# Reading edits to a three-asparagine patch: a minibinder against a UPF0033 domain protein

The target is a UPF0033 domain-containing protein from Methylophilus, and the binder is a 68-residue minibinder.

Target sequence: MHTNIDIELDLTGLDSPLPMLKTKELLDSLSSGQVVLVKTTAAGSEQNIRNLINNHPVTLLSLHKQDGVFNFLIEKDAAL

Starting binder: GPEDRTYTADQVYEIVAPELPKEQIPDFRAYVEIVRAEGEVAYKELLGVIAGFMPPAQFRRVKALVDA

In silico complex, binder last:
């Protein structure tokens, strides 16, 4: 099964805590079932975004690091 | 209720720092300076941001302090 991505957010090159802050803004705007891809390079962004996910009604579908870029695939949980 | 409150940069640091993992302090100070430049931050925005700086147990404790 291939997951369609509704929104792609490129935060590469931004220093902490900006990647987490901008990810939070995106997650707050999502409708149920929307899938986003978030890209970061900042040290510490993995832990910040994992914390954010664990405190929001969203699911981390995958996390890959490739060529120094963290790729977070995140889905907004279904309301029901 | 707490949903109508706003917080200054100094209040944000004072409320959150006791629960904050030590390694997060430099990045959290950077956030505090963003709040200082903007003046104040609303309750809902603050809760959403601190959720990225700590695991759920610490977040619930800070939320309880903010809600009190």
């Amino acid at each position: 099964m291939h997951t369609n991505i509704d929104i792609e957010l490129d935060l590469t090159g931004l220093d902490s805590p900006l990647p987490m802050l901008k990810t939070k803004e995106l997650l707050d705007s999502l409708s149920s079932g929307q899938v986003v891809l978030v890209k970061t390079t900042a040290a510490g962004s993995e832990q910040n975004i994992r914390n954010l996910i664990n405190n929001h009604p969203v699911t981390l579908l995958s996390l890959h690091k490739q060529d120094g870029v963290f790729n977070f695939l995140i889905e907004k949980d279904a309301a029901l | 209720g707490p949903e109508d409150r706003t917080y200054t940069a100094d209040q944000v640091y004072e409320i959150v720092a006791p629960e904050l993992p030590k390694e997060q302090i430099p990045d959290f100070r950077a956030y505090v300076e963003i709040v200082r430049a903007e003046g104040e931050v609303a309750y809902k925005e603050l809760l959403g941001v601190i959720a990225g700086f700590m695991p759920p147990a610490q977040f619930r404790r800070v939320k309880a302090l903010v809600d009190a």

Nothing below was measured: the structures are computed models, and whether an edit raised, lowered or preserved binding was also judged by computation, so it is unknown whether any of these designs really binds.

## 1. F53N

Variant F53N had lower predicted affinity for the target than the reference, which here was the starting design. F53 sits on the binder's helix 3, where its ring lay against P17 and M20 of the target. N53 made only slight contact with M20, N48 and N51. The binder's helix 2 shifted too: Q24 lost its hydrogen bond to N48, D27 came off S16, and Y31 traded L21 for P17. A likely reason is that a small polar side chain cannot replace the greasy surface that phenylalanine offered to proline and methionine. F53 stayed.

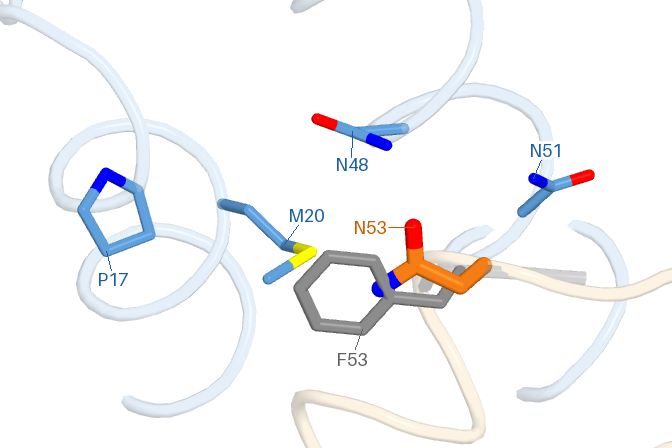
Close-up of F53N, with the old side chain in gray, the new one in orange and target residues P17, M20, N48 and N51 in blue. In every panel, a dashed line is a polar contact in that particular model; the text follows the consensus of the predictions, so the two can differ.

## 2. G48L, V49W and P56Y

Together, G48L, V49W and P56Y were predicted to be a large loss for binding. In the reference, G48 on helix 3 came just within reach of the target's K24, L52 and H56, its neighbor V49 packed against L21 and K24, and P56 on helix 4 rested on N54. With all three changed, the model no longer placed the binder reliably, so there are no new contacts to interpret. My inference is that the added bulk, on glycine and valine especially, did not fit a closely packed surface. The variant cannot say which edit did the most harm, and none was kept.

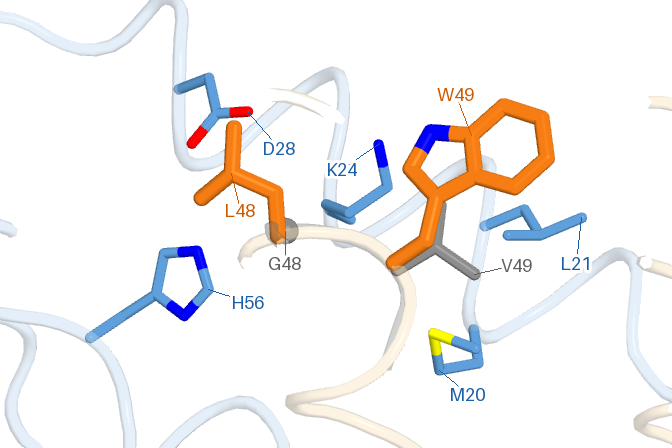
Close-up of G48L and V49W, with target residues M20, L21, K24, D28 and H56.

## 3. G48E and E45W

The pair G48E and E45W was expected to weaken binding severely. Both positions are on helix 3. E45 had formed a salt bridge with the target's K24, and G48 lay close to that same lysine as well as L52 and H56. The variant gave no dependable docked position. Tryptophan is uncharged, so it could not have kept the salt bridge. G48E did put a new negative charge near K24, but that evidently did not rescue the pair, perhaps because glutamate is so much larger than glycine. The reference was still the starting design.

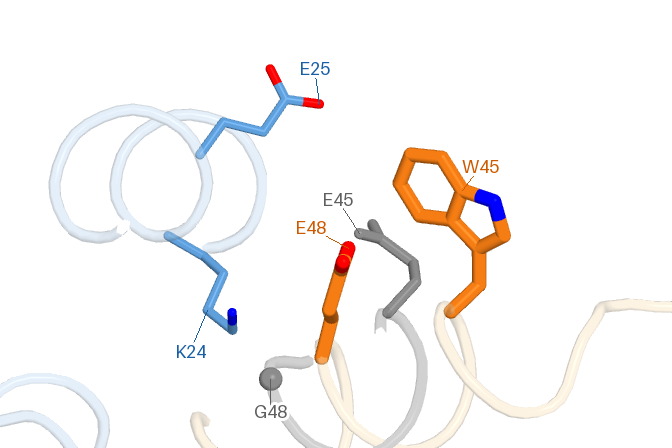
Close-up of G48E and E45W, with target residues K24 and E25.

## 4. D27N and E45I

Relative to the reference, D27N plus E45I made the binder a poorer predicted partner for the target. D27, on helix 2, had packed against S16, while N27 only grazed N48. On helix 3, E45 gave up its salt bridge with K24, and I45 found no lasting contact in its place. The likeliest reason is the lost charge pairing, since isoleucine has nothing to offer a lysine's charge. The edits were made together, though, so the asparagine may share the blame. Neither was carried forward.

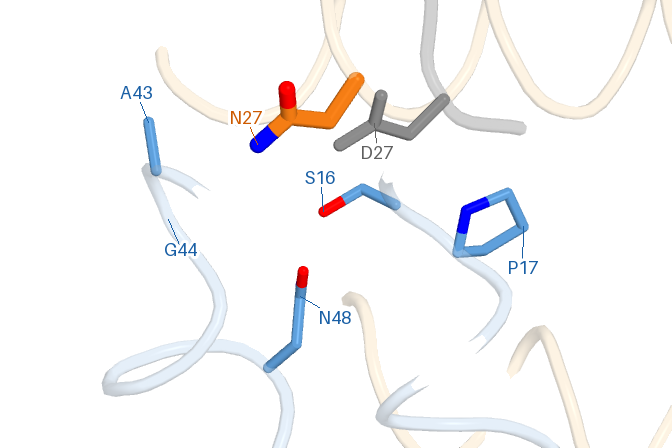
Close-up of D27N, with target residues S16, P17, A43, G44 and N48.

## 5. G48F, G52N and F53G

Variant G48F, G52N, F53G had far lower predicted affinity than the reference. All three edits fall on helix 3. G48 sat near K24, L52 and H56, the backbone of G52 hydrogen-bonded to N48, and F53 covered P17 and M20. The model could not position the edited binder with any confidence. In effect, the edits put a large ring where there had been none and removed the ring that had been packing on the target. That is a plausible reason for the collapse, but the three effects cannot be separated. All were dropped.

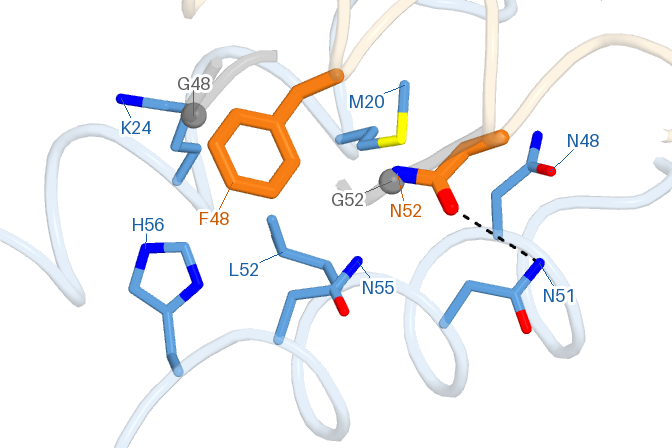
Close-up of G48F and G52N, with target residues M20, K24, N48, N51, L52, N55 and H56.

## 6. D27Q

D27Q was predicted to be a gain for binding. Q27 still packed against S16 from helix 2, just as the aspartate had. The one listed change elsewhere was a loss: F53 no longer touched P17, though it kept M20. Glutamine is longer than aspartate and uncharged, and either property might suit the polar surroundings of S16, but the contacts themselves don't explain the improvement. D27Q was carried forward, so the reference now had Q27.

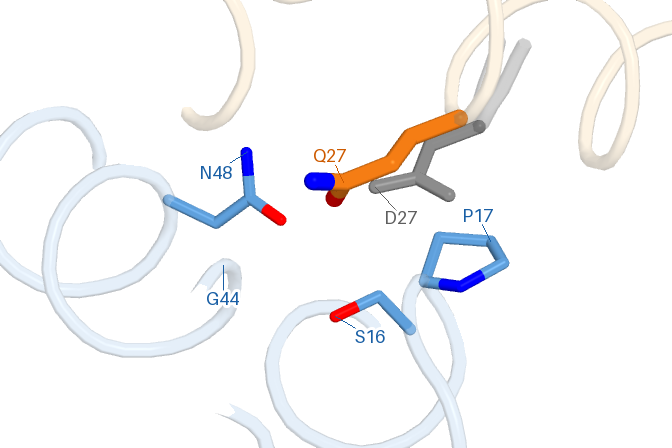
Close-up of D27Q, with target residues S16, P17, G44 and N48.

## 7. G52A

G52A was expected to weaken binding. This one is instructive because the new side chain did make contacts. In the reference, the backbone of G52 on helix 3 hydrogen-bonded to both N48 and N51. A52 kept those bonds and added packing on M20 and L52, while I34 picked up P17. What disappeared was the backbone-to-backbone hydrogen bond between the neighboring A51 and the target's L52. Perhaps even one extra methyl group pushed this close approach slightly apart. G52 stayed.

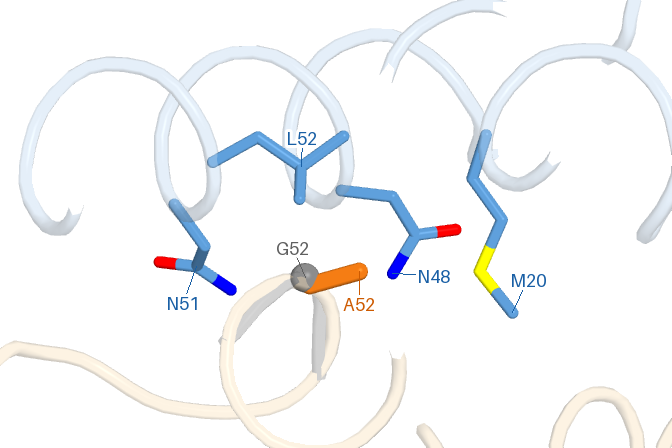
Close-up of G52A, with target residues M20, N48, N51 and L52.

## 8. F59Y

Relative to the reference, F59Y made the binder a roughly equivalent predicted partner. Position 59 is on helix 4, where the phenylalanine packed on N55, and the tyrosine did the same. The two side chains share an aromatic ring and differ by one hydroxyl, so it makes sense that they could do the same job here. The edit was not carried forward, and the reference kept F59.

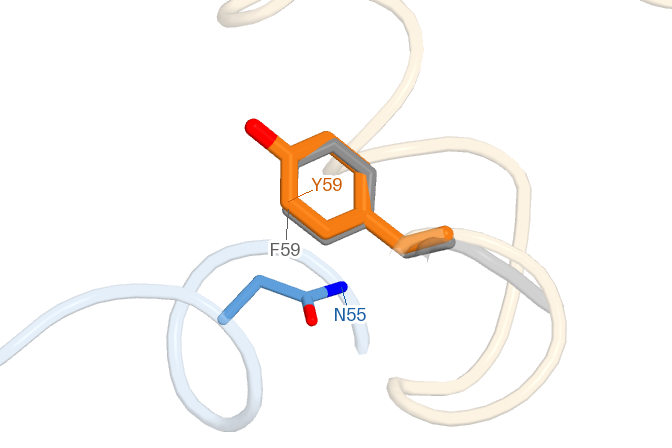
Close-up of F59Y, with target residue N55.

## 9. A30K

Variant A30K had about the same predicted affinity as the reference. A30 sits on helix 2 and came only slightly into contact with P17. The lysine, with its much longer side chain, packed properly against that proline. More contact did not translate into a better prediction. One possible reason is that lysine's charged end gains little from a nonpolar proline. The reference kept A30.

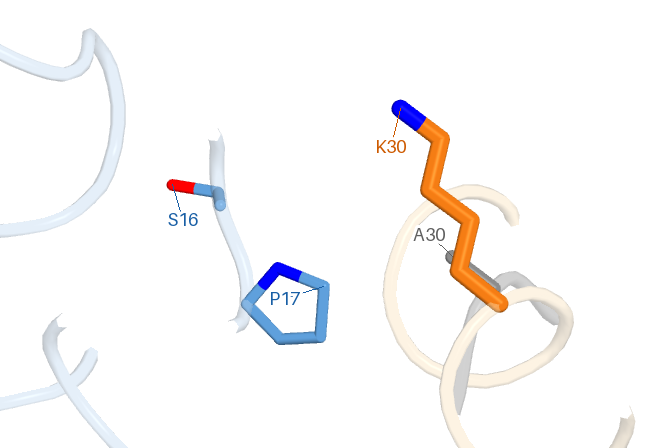
Close-up of A30K, with target residues S16 and P17.

## 10. Q24R

Q24R was predicted to be a large loss for binding. Q24, on helix 2, had hydrogen-bonded to N48. R24 packed on Q47 instead, and the interface rearranged around it: Y31 and I34 both gained P17, while E45 lost its salt bridge with K24 and V49 came away from L21 and K24. Arginine is longer than glutamine and positively charged, so it may have forced the binder into a less favorable fit. The reference kept Q24.

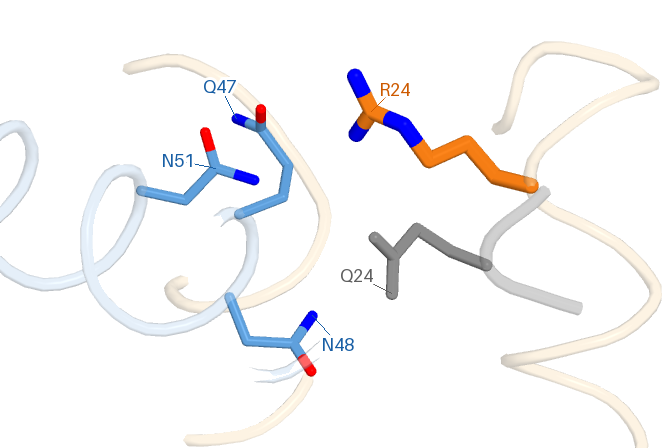
Close-up of Q24R, with target residues Q47, N48 and N51.

## 11. F28L, V35L and F59Y

The combination F28L, V35L, F59Y was expected to improve binding. Residues 28 and 35 are on helix 2 and had no lasting contact with the target before or after the edits. Y59 packed on N55, as F59 had. The shifts came elsewhere: Y31 added P17 and M20, and I34 added L21, while Q24 lost its bond to N48 and V49 lost L21 and K24. F59Y alone had been about neutral against this same reference, so the gain seems to need at least one of the leucines. They may have acted indirectly, by changing how helix 2 packs within the binder. All three edits were carried forward.

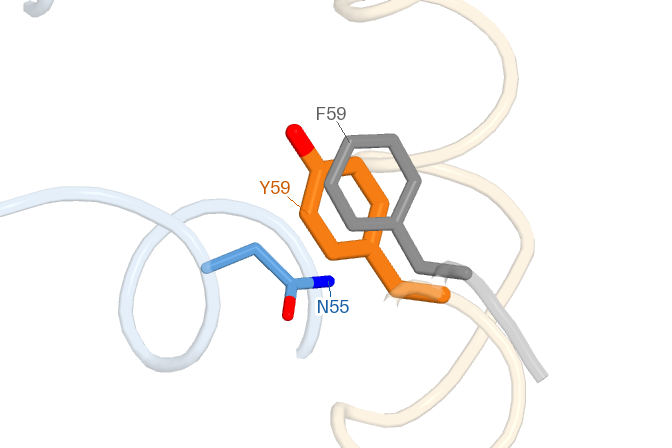
Close-up of F59Y, with target residue N55.

## 12. G52W and Y59Q

Relative to the reference, G52W with Y59Q made the binder a far poorer predicted partner. G52 had been hydrogen-bonding through its backbone to N48 and N51, and Y59 had been packing on N55. The edited binder had no trustworthy placement. Since a single methyl group at position 52 had already lowered the prediction, the much larger tryptophan is a reasonable suspect. The loss of the aromatic ring at 59 could also have contributed. Both edits were discarded.

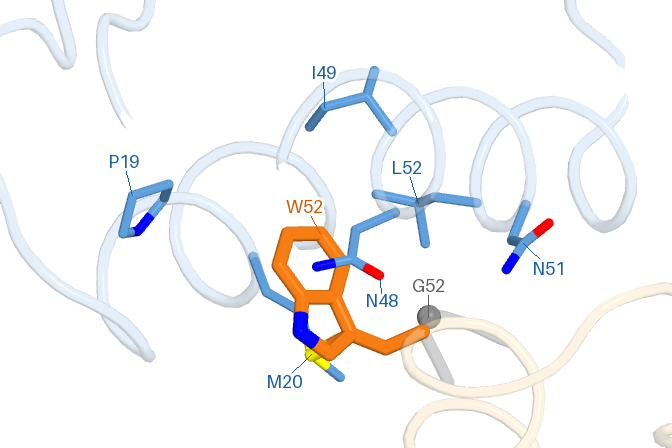
Close-up of G52W, with target residues P19, M20, N48, I49, N51 and L52.

## 13. I50L, F53R and M54F

Variant I50L, F53R, M54F had far lower predicted affinity than the reference. I50 barely met N55. F53 packed on M20 and hydrogen-bonded to N51 through its backbone, and M54, in the loop after helix 3, used its backbone to reach N55. No reliable pose survived the edits. F53R swaps a nonpolar ring for a charged chain beside a methionine, which is probably unfavorable, but the other two edits can't be cleared. The reference did not change.

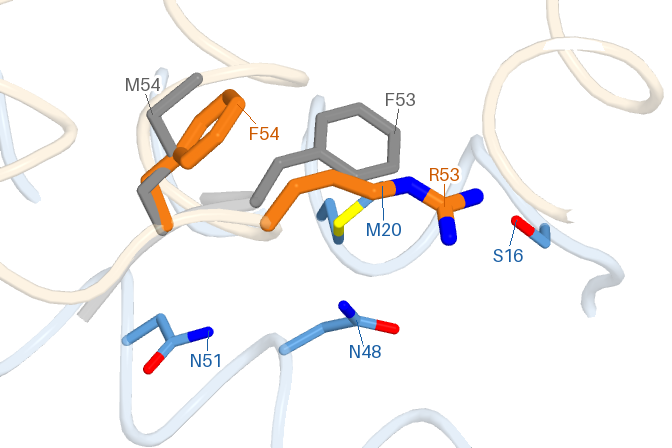
Close-up of F53R and M54F, with target residues S16, M20, N48 and N51.

## 14. A51L, G52F and M54Y

A51L, G52F and M54Y together were predicted to be a large loss for binding. These residues supply much of the backbone bonding at the end of helix 3: A51 to L52 and N55, G52 to N48 and N51, and M54 to N55. A51 also packed directly on N55. The model lost its confidence in where the binder sat. All three replacements are bulkier than the originals, and that bulk may have kept the backbone from coming close enough. None was kept.

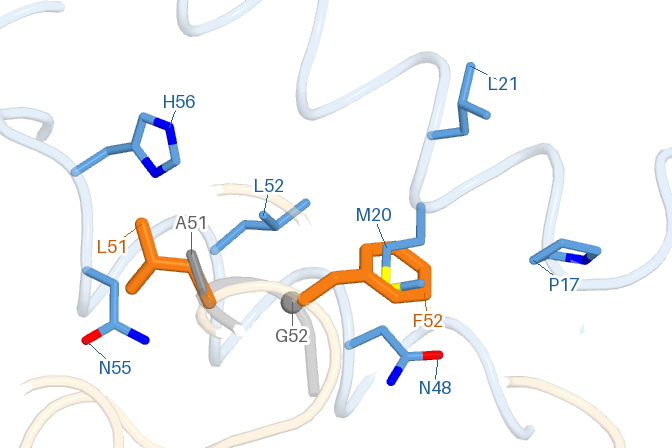
Close-up of A51L and G52F, with the variant laid onto the earlier design's pose and target residues P17, M20, L21, N48, L52, N55 and H56.

## 15. A30K

A30K, now made on the updated reference with L28, L35 and Y59, was expected to leave binding about as it was. In this background A30 already packed on P17, and K30 packed there too. The outcome matched the earlier test of the same edit. P17 seems to accept either a short nonpolar side chain or a long charged one at this point on helix 2. The reference kept A30.

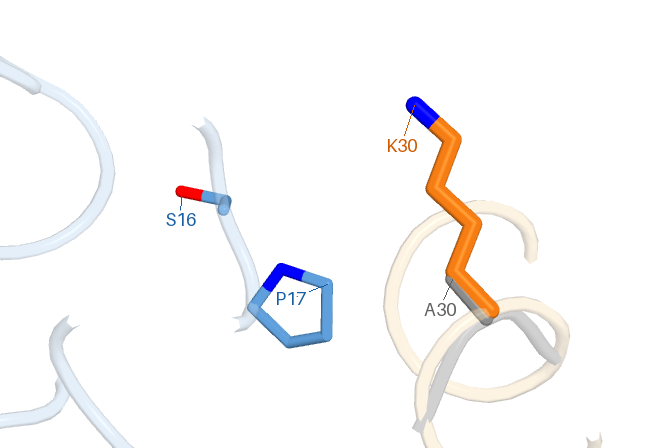
Close-up of A30K, with target residues S16 and P17.

## 16. Y31F

Relative to the reference, Y31F made the binder a far poorer predicted partner. On helix 2, F31 packed on P17, M20 and L21, exactly the residues Y31 had touched. Around it, however, Q27 lost S16, A30 lost P17 and I34 lost L21. The only chemical difference is tyrosine's hydroxyl, so that polar group presumably matters, but no hydrogen bond from it was seen, and the contacts don't explain so large a drop. Y31 stayed.

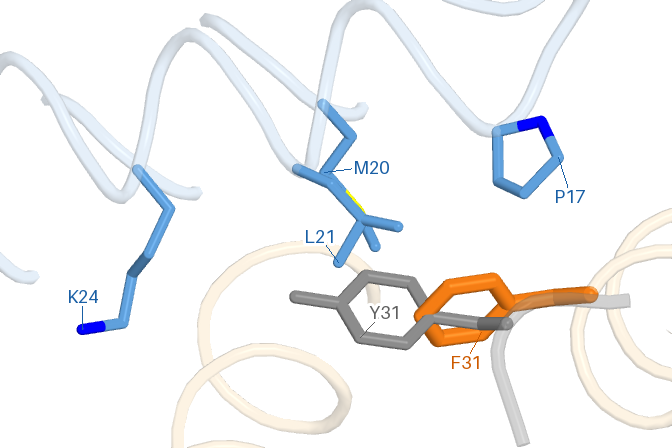
Close-up of Y31F, with target residues P17, M20, L21 and K24.

## 17. Q27S, A51V and F53W

Variant Q27S, A51V, F53W had far lower predicted affinity than the reference. Q27 had packed on S16 and P17, A51 had bonded through its backbone to L52 and N55, and F53 had packed on M20. The model again failed to settle on a position for the binder. Serine reaches less far than glutamine, while valine and tryptophan both take up more room than the residues they replaced, so a poorer fit is plausible at any of the three. Nothing was carried forward.

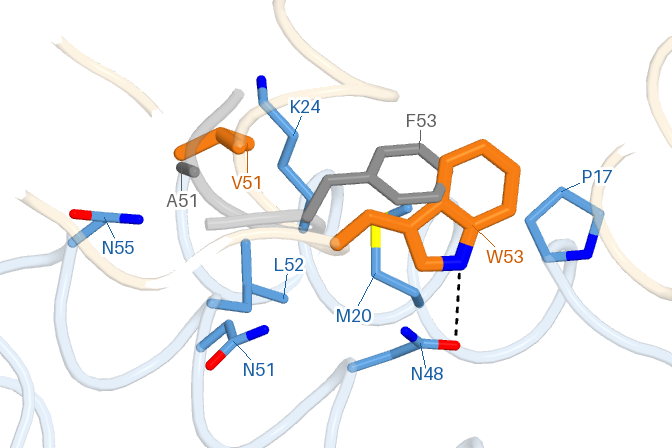
Close-up of A51V and F53W, with target residues P17, M20, K24, N48, N51, L52 and N55.

## 18. Q27D and A30K

Q27D with A30K was predicted to be a gain for binding. D27 packed on S16 but gave up the glutamine's contact with P17, which K30 continued to cover. A30K alone had been about neutral on this same reference, so the gain depended on Q27D, either by itself or in partnership with the lysine. Aspartate had earlier scored below glutamine here, so the preference appears to depend on the surrounding residues. One possibility is that the opposite charges of D27 and K30 suit each other. Both edits were carried forward.

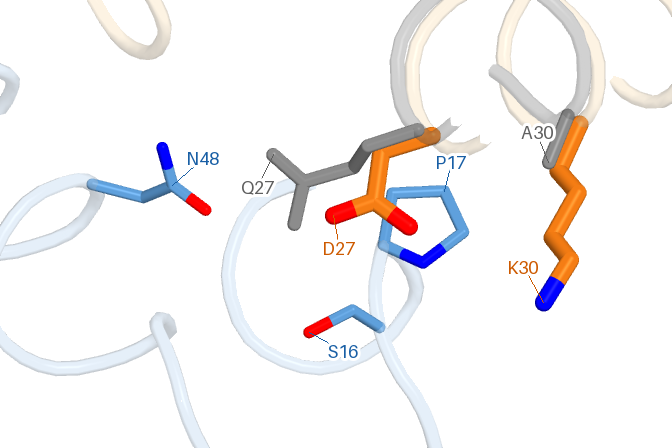
Close-up of Q27D and A30K, with target residues S16, P17 and N48.

## 19. D27N, F53M and Y59F

The set D27N, F53M, Y59F was expected to weaken binding severely. N27 barely met S16 and N48, whereas D27 had packed on S16. M53 still packed on M20, but the backbone hydrogen bond from position 53 to N51 was gone. F59 held on to N55, and I34 gained P17. Asparagine lacks aspartate's charge, which may have weakened the S16 end, but the edits were not separated and the surviving contacts don't fully account for the size of the loss. The reference stood.

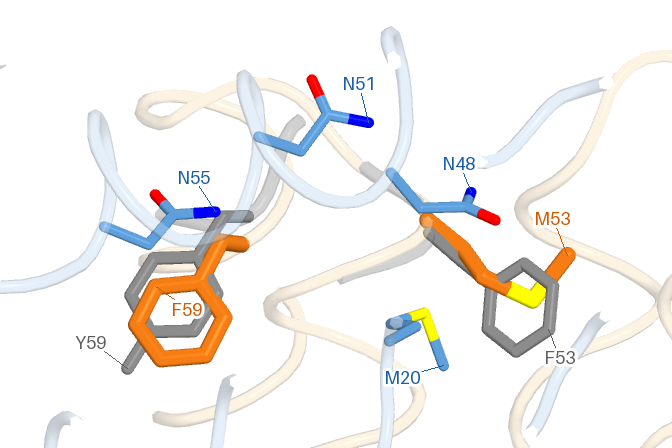
Close-up of D27N's companion edits F53M and Y59F, with target residues M20, N48, N51 and N55.

## The best design

The best design overall was the one from variant 18. It differs from the starting binder by F28L, A30K, V35L and F59Y, with position 27 back to its original aspartate, and it was predicted to bind far better than the start.

Final binder: GPEDRTYTADQVYEIVAPELPKEQIPDLRKYVEILRAEGEVAYKELLGVIAGFMPPAQYRRVKALVDA

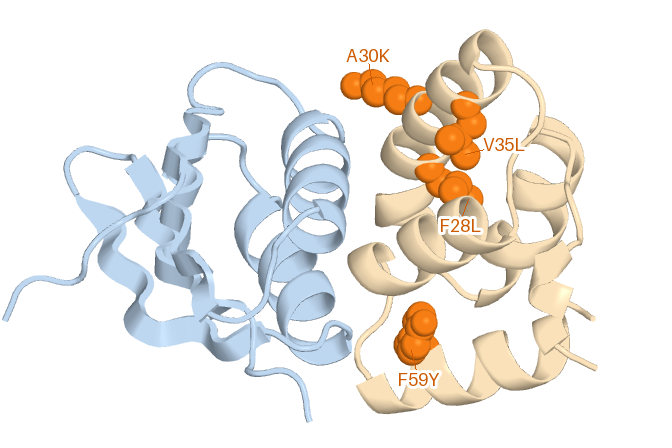
The whole final complex, with the target in pale blue, the binder in pale orange, and the side chains that differ from the start shown as orange spheres.

## What this target wants from a binder

The predictions favor a snug helix 3 facing the target's N48, N51, L52 and N55. G52 should stay glycine: alanine alone lowered the prediction, and every larger residue tried there appeared in a failed combination. Small residues also look best at 48 and 51, though those positions were only tested alongside other edits. The backbones of A51, G52, F53 and M54 carry the hydrogen bonds here, so avoid bulk that could hold them away.

Next to that, the target's P17, M20 and L21 favor nonpolar and aromatic partners. Keep F53, since asparagine alone was worse and no other replacement appeared in a successful variant. Keep Y31 with its hydroxyl, even though the reason is unclear. I34 adds a nonpolar contact with L21.

At S16, position 27 wants a polar side chain, but the choice between aspartate and glutamine depended on the background. Asparagine and serine appeared only in losing combinations. Position 30 tolerates alanine or lysine over P17, and lysine belongs to the best design. An aromatic at 59 suits N55, with phenylalanine and tyrosine about equal when compared directly.

Avoid arginine at 24. Be cautious about removing E45, which can pair with K24, although that was never tested alone. Finally, look beyond the contact surface: the leucines at 28 and 35 never settled against the target, yet they were part of a predicted improvement that F59Y did not produce by itself.